# Side-chain swaps in a nanobody against a CheY-like domain

The target is CheY, or a CheY-like receiver domain, from Anoxynatronum.

Target sequence: MPTTVMVVNDSAFEKMVMGNTLEEMGYHAVLTDEFQVEKVIVQEKPAVVLVNLVMENTTGEQLILRLRQLWPQGAYVLTSCSRDKLEALKDHEALSGIMATPVTRDRLRRVMDEVIKAI

Starting nanobody and first template, numbered sequentially along the chain: QVQLQESGGGLVQPGGSLRLSCAASGSSISDLGMGWYRQAPGKQRELVAAIDTSGKPGYADSVKGRFTISRDNAKNTVYLQMNSLKPEDTAVYYCTALGRARSSLYWGQGTQVTVSS

All structures here are computed, and every effect on binding is a prediction rather than a measurement.

1. Does the Y59I mutant enhance binding to the target? Prediction: no, binding is essentially unaltered. The binder's Tyr59, in CDR2, only grazes target Phe13, and isoleucine does the same. Elsewhere, binder Arg45 settles against target Asn20, and binder Arg102 against target Val40 and Glu44, to no net benefit. The tyrosine's ring and hydroxyl appear to contribute little. The template stays as it is.

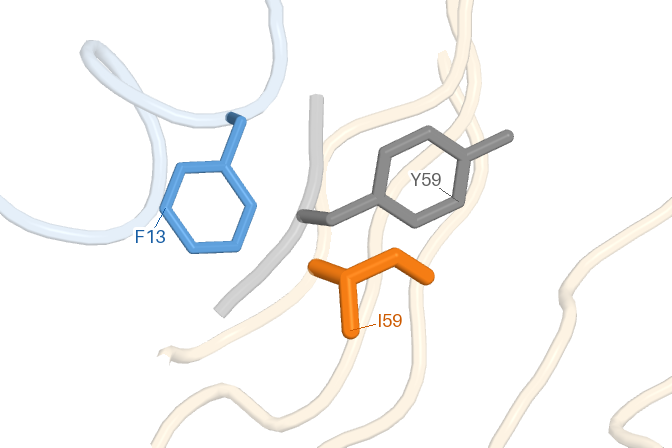
Y59I beside target Phe13, with the old side chain in gray, the new one in orange and target residues in blue. Only one of the repeated predictions is pictured each time, with dashes for its possible hydrogen bonds; the text counts only contacts that most of the models share.

2. Is the A50I mutant a stronger binder than the template? Prediction: no, it is far weaker. The binder's Ala50, in CDR2, lies against Ala12 and Phe13 on a target helix. With isoleucine there, the nanobody cannot be placed reliably on the target. A greasy side chain suits these neighbours chemically, so the likely problem is size: a methyl group fits where a branched chain does not. Ala50 stays.

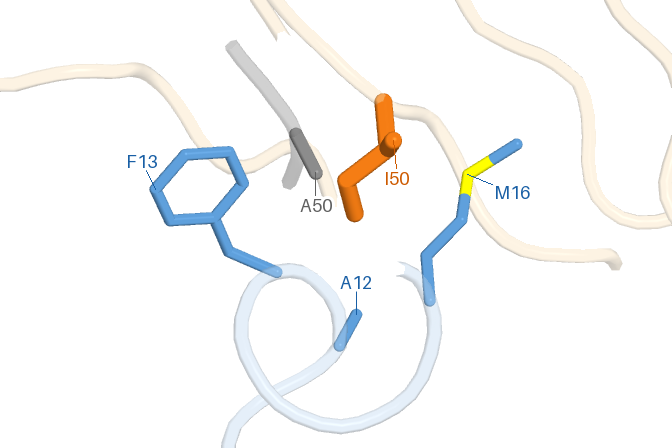
A50I with target Ala12, Phe13 and Met16.

3. Where does the A101T mutant land relative to the template? Prediction: on par with it. The binder's Ala101, in CDR3, makes no consistent contact with the target, whereas threonine reaches target Val40. Threonine's methyl group is a reasonable partner for valine, but the added contact seems too minor to matter. The swap is not carried forward.

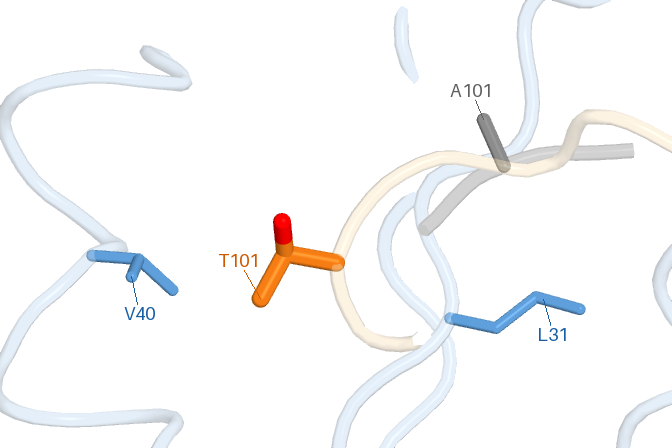
A101T with target Leu31 and Val40, the old binder overlaid on the new pose.

4. Does the Y59W mutant gain or lose affinity compared with the template? Prediction: neither, affinity is about conserved. Tryptophan offers a larger ring at this CDR2 position, yet it only brushes target Phe13, as tyrosine does. With isoleucine and tryptophan both neutral, binder position 59 looks like a tolerant spot at the rim of the interface. Tyr59 remains.

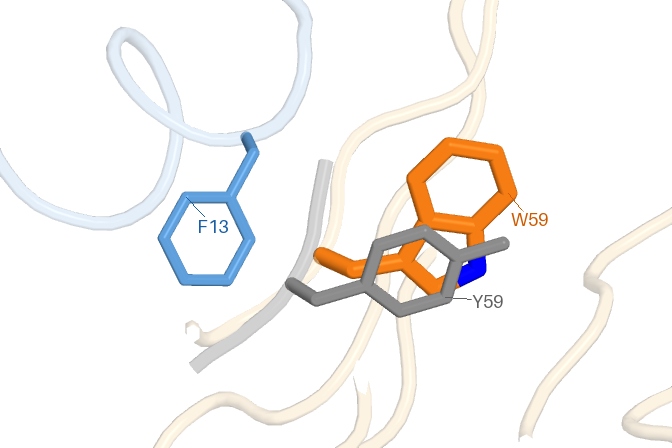
Y59W beside target Phe13.

5. What does S103K do to the strength of the complex? Prediction: nothing notable. The binder's Ser103, in CDR3, lightly touches target Glu23. A lysine might be expected to pair with that acid, but in the model it skims Ala29 and Leu31 on a target strand instead. An opposite charge nearby does not guarantee a salt bridge. The template is unchanged.

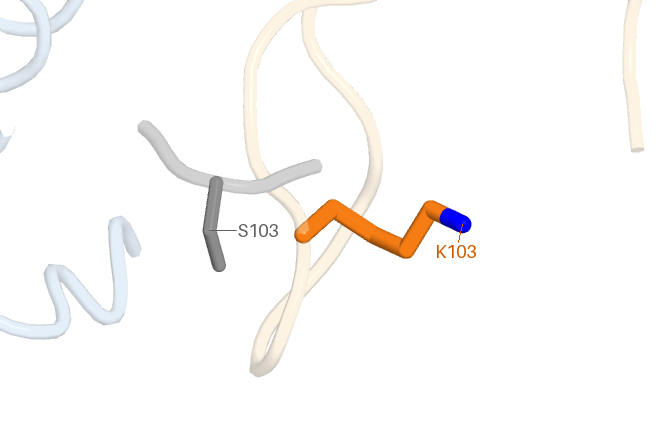
S103K, the old binder overlaid on the new pose, with no target residue near enough to draw.

6. Does the G33S mutant lose affinity for the target? Prediction: no, it gains affinity. The binder's Gly33, in CDR1, has a glancing contact with target Met16. Serine keeps this and also grazes target Ala12. Such light contacts do not fully explain the gain. A side chain may fill a little empty space here, or steady the backbone by replacing a flexible glycine. G33S joins the template.

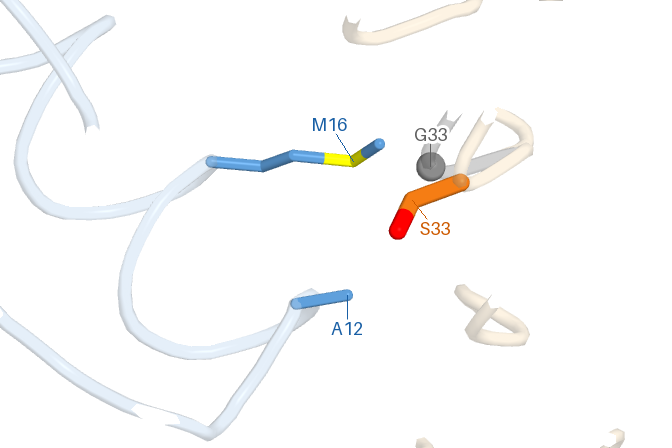
G33S with target Ala12 and Met16.

7. Does the G58V mutant enhance binding? Prediction: no, it reduces binding sharply. The binder's Gly58, in CDR2, sits just within reach of target Phe13. Valine could in principle nestle against that ring, but the mutant yields no dependable model of the complex. There may be no room for a side chain, or the backbone may need a shape that glycine adopts most easily. Gly58 is retained.

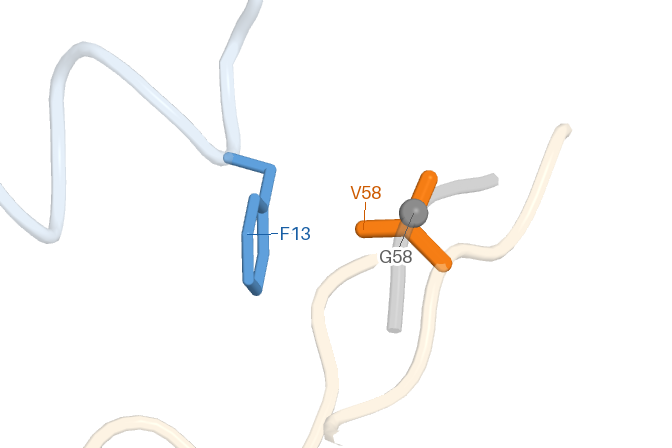
G58V beside target Phe13.

8. Is the G58L mutant a stronger binder than the template? Prediction: no, it is much weaker. Leucine branches one carbon farther from the backbone than valine, yet it too replaces glycine's light contact with target Phe13 and leaves the binding orientation uncertain. The shared result suggests that binder position 58 objects to bulk generally, wherever the branch falls. Gly58 stays again.

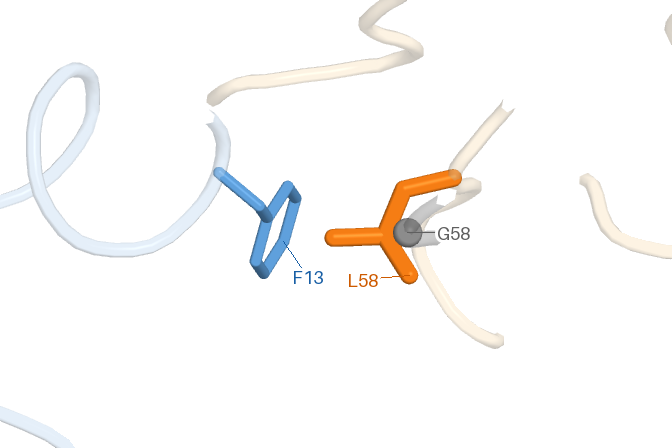
G58L beside target Phe13.

9. Where does the S103F mutant land relative to the template? Prediction: about level with it. In the current template, binder Ser103 skims target Ala29, Val30 and Leu31. Phenylalanine rests more fully against target Gly19, Glu23, Ala29 and Leu31, while binder Arg45 gains contact with target Asn20 and a salt bridge to Glu24. The richer contacts bring no advantage, perhaps because covering charged Glu23 with a nonpolar ring has a cost. The swap is set aside.

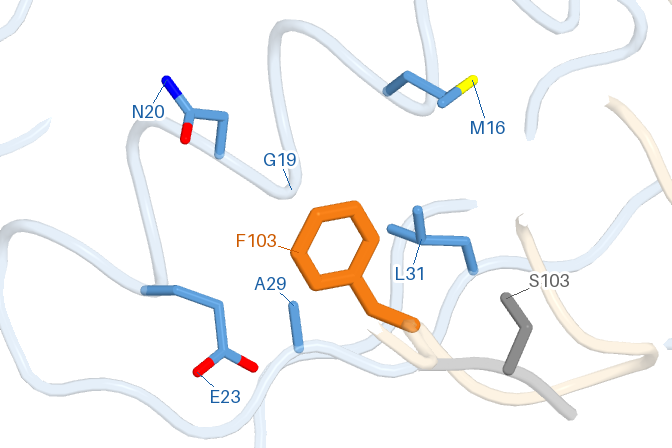
S103F with target Met16, Gly19, Asn20, Glu23, Ala29 and Leu31.

10. Does the D52I mutant gain or lose affinity? Prediction: neither, it is roughly conserved. The binder's Asp52, in CDR2, makes only faint contact with target Ala12. In the mutant the nanobody docks differently, and isoleucine lies against target Val17 and Asn20. Because the whole arrangement changes, the tie does not show that acidic and nonpolar side chains are interchangeable in the original site. Asp52 is kept.

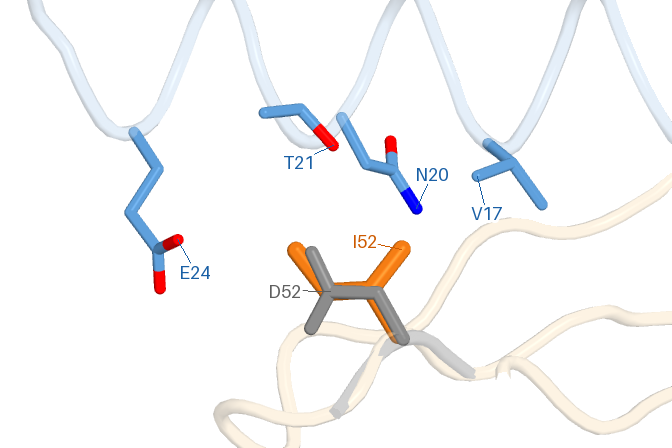
D52I with target Val17, Asn20, Thr21 and Glu24, the old binder overlaid on the new pose.

11. What does S103R do to the strength of the complex? Prediction: it strengthens it. Arginine gives up serine's light contacts with target Ala29, Val30 and Leu31 and finds no lasting partner, but the nanobody repositions. Binder Tyr37 moves its hydrogen bond from the backbone of target Met16 to Asn20. Binder Arg45 trades its hydrogen bond to Asn20 for a salt bridge with target Glu24, and binder Ala50 leaves target Phe13 for Met16. The benefit therefore seems indirect. Charge or bulk alone is an unlikely cause, since lysine was neutral on the earlier template and phenylalanine on this one. S103R joins the template.

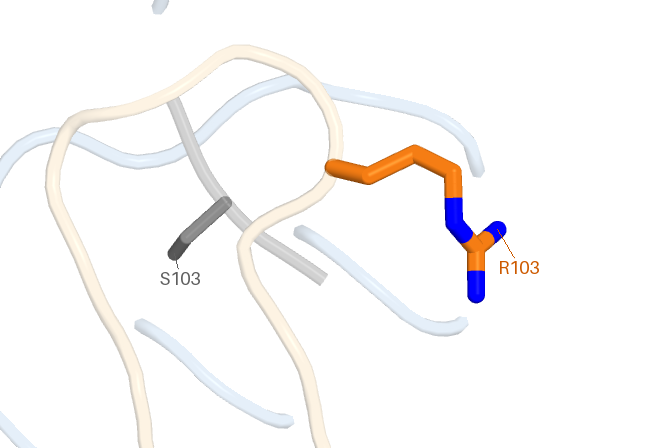
S103R, the old binder overlaid on the new pose, with no target residue near enough to draw.

12. Does the L105F mutant lose affinity for the target? Prediction: yes, a great deal. The binder's Leu105, in CDR3, rests against target Glu23, whereas phenylalanine lies against target Met16, Gly19 and Asn20. Binder Asp52 loses both its contact with target Ala12 and its salt bridge to Lys15, and binder Leu98 parts from target Gly19. The larger, rigid ring probably intrudes on a helix face that other binder residues already fit. Leu105 stays.

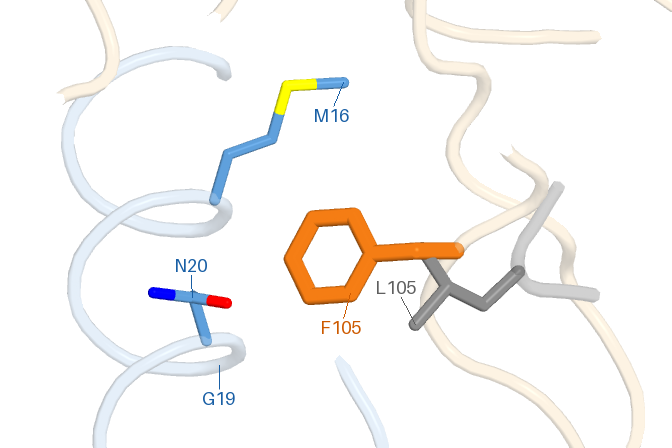
L105F with target Met16, Gly19 and Asn20, the old binder overlaid on the new pose.

13. Does the K56R mutant enhance binding? Prediction: no, it reduces binding greatly. The binder's Lys56, in CDR2, donates a hydrogen bond to the backbone of Asp10 in a target loop. Arginine preserves the charge but holds no stable contact. The nanobody also slides: its Tyr37 returns from target Asn20 to the Met16 backbone, Arg45 regains Asn20, Ala50 returns from Met16 to Phe13, and Asp52 leaves Ala12. Lysine's compact tip may fit where arginine's broad, flat one cannot. Lys56 remains.

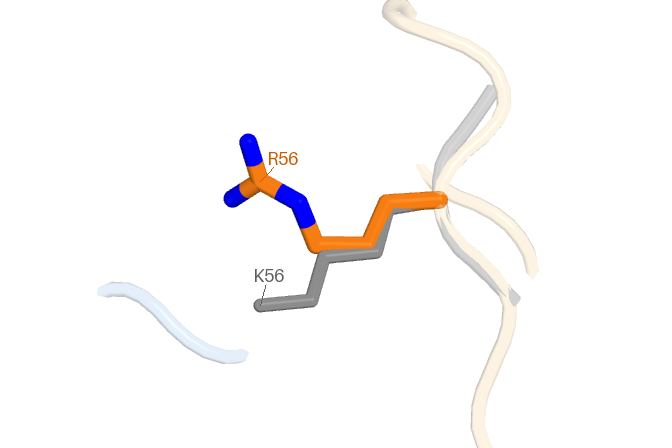
K56R, the old binder overlaid on the new pose, with no target residue near enough to draw.

14. Is the R102D mutant a stronger binder than the template? Prediction: no, it is far weaker. The binder's Arg102, in CDR3, leans on target Met1, while the short aspartate has no regular partner. Hydrogen bonds from binder Tyr37 to target Asn20 and from binder Ser104 to target Glu23 disappear, as does binder Asp52's contact with target Ala12. Reversing the charge plausibly disfavors a loop that approaches target Glu23 and Glu44, though the lost reach may matter too. Arg102 is kept.

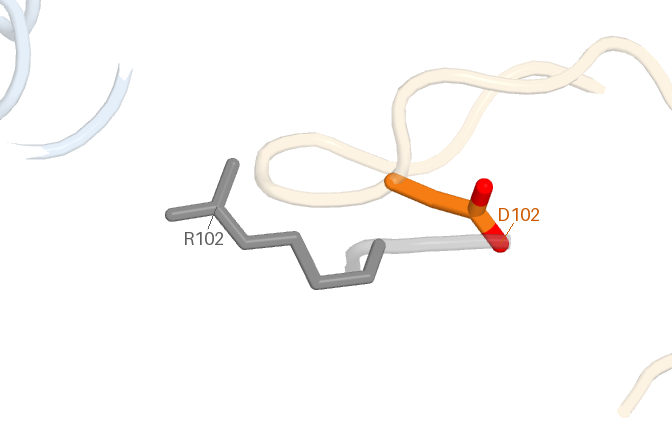
R102D, the old binder overlaid on the new pose, with no target residue near enough to draw.

15. Where does the S104T mutant land relative to the template? Prediction: below it. The binder's Ser104, in CDR3, hydrogen-bonds to target Glu23. Threonine also has a hydroxyl, but it loses that bond and merely brushes target His28 and Ala29. The nanobody slips as it does with K56R, with the same changes at its Tyr37, Arg45, Ala50 and Asp52. The extra methyl group probably hinders the hydroxyl from facing the acid. Ser104 stays.

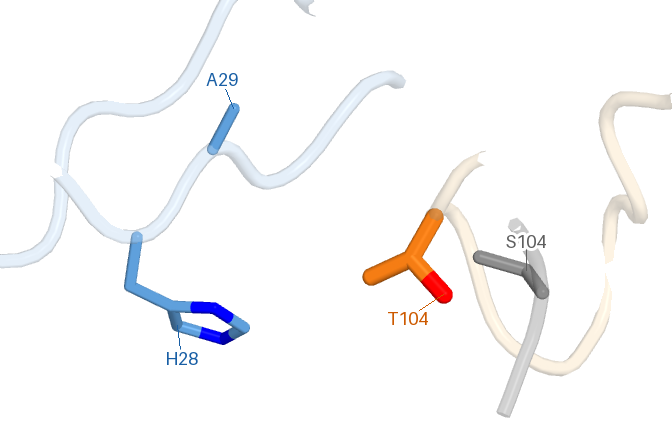
S104T with target His28 and Ala29, the old binder overlaid on the new pose.

16. Does the R102Y mutant gain or lose affinity? Prediction: it loses affinity. In place of arginine's contact with target Met1, binder Tyr102 forms a main-chain hydrogen bond with the backbone of target Leu31. The nanobody again slips toward its earlier contacts, and its Asp52 leaves target Ala12. Neutral tyrosine costs less than acidic aspartate, which fits a preference for positive charge here, although no salt bridge from Arg102 is seen. The template is unchanged.

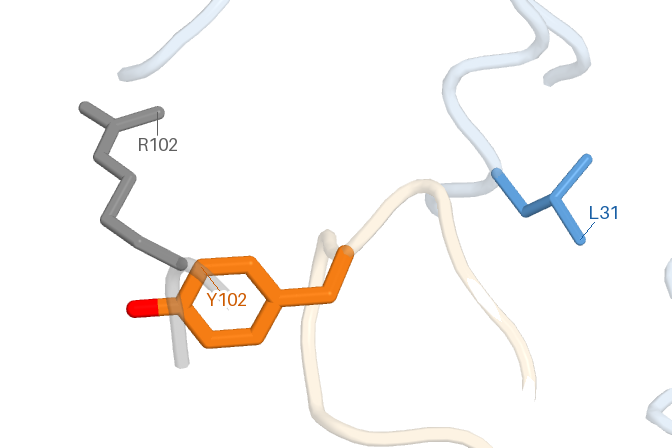
R102Y beside target Leu31, the old binder overlaid on the new pose.

17. What does S33H do to the strength of the complex? Prediction: it strengthens it. The binder's Ser33 only skims target Met16 and Leu31, whereas histidine sits firmly against Leu31. Its flat ring likely covers nonpolar surface that serine is too short to reach, continuing the trend from glycine to serine. Binder Tyr37 loses its hydrogen bond to target Asn20, so that bond appears dispensable. S33H joins the template.

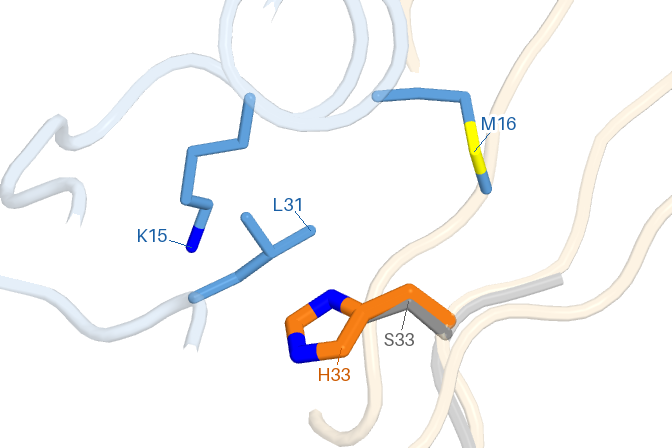
S33H with target Lys15, Met16 and Leu31.

18. Does the P57T mutant lose affinity for the target? Prediction: no, affinity is about preserved. Proline and threonine at this binder CDR2 position both just graze target Ala12. Binder Arg102 picks up a contact with target Met1, without noticeable effect. Neither proline's rigid ring nor threonine's hydroxyl seems to matter much here. Pro57 remains.

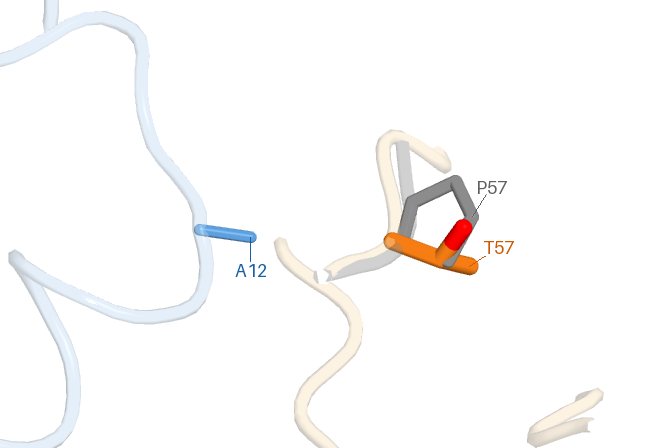
P57T beside target Ala12.

The best design overall carries G33H, reached by way of serine, and S103R. It has a confidently modelled interface and is predicted to bind far better than the starting nanobody.

Final sequence: QVQLQESGGGLVQPGGSLRLSCAASGSSISDLHMGWYRQAPGKQRELVAAIDTSGKPGYADSVKGRFTISRDNAKNTVYLQMNSLKPEDTAVYYCTALGRARRSLYWGQGTQVTVSS

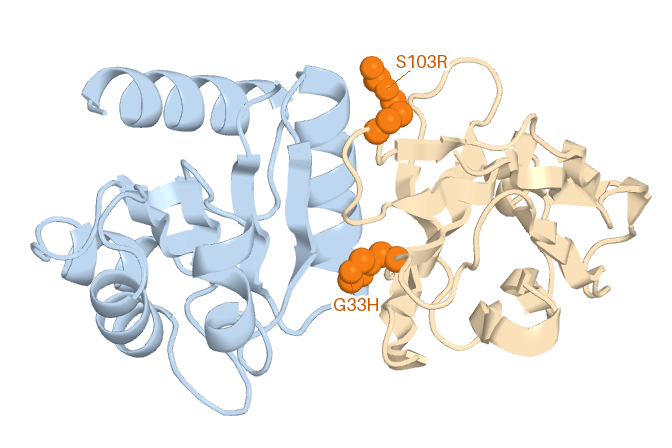
The final complex, with the target in pale blue, the binder in pale orange and the side chains that differ from the start as orange spheres.

For this target, the predictions favor close-fitting nonpolar cover of the helix face around Ala12, Phe13, Met16 and Val17, extending to strand residue Leu31. The binder supplies this through Leu47, Ala50, Ala60, Thr96 and Leu98, with the His33 ring against target Leu31. Binder Tyr37 and Trp107 flank target Asn20, and binder Leu105 rests on target Glu23.

Around that patch, the models favor well-placed polar groups. Binder Lys56 bonds to the backbone of target Asp10, and the small hydroxyl side chain of binder Ser104 to target Glu23. Salt bridges join binder Arg45 to target Glu24, binder Arg100 to target Glu44, and binder Asp52 to target Lys15. Arginine is also preferred at binder positions 102 and 103, apparently for indirect reasons. Many of these contacts, including those of the framework residues, were never probed by a swap.

The predictions argue against bulk at binder positions 50 and 58, phenylalanine at 105, and aspartate or tyrosine at 102. They also disfavor the seemingly conservative K56R and S104T, each of which loses a hydrogen bond. Binder positions 57, 59 and 101 accept the swaps tried but offer no computed gain.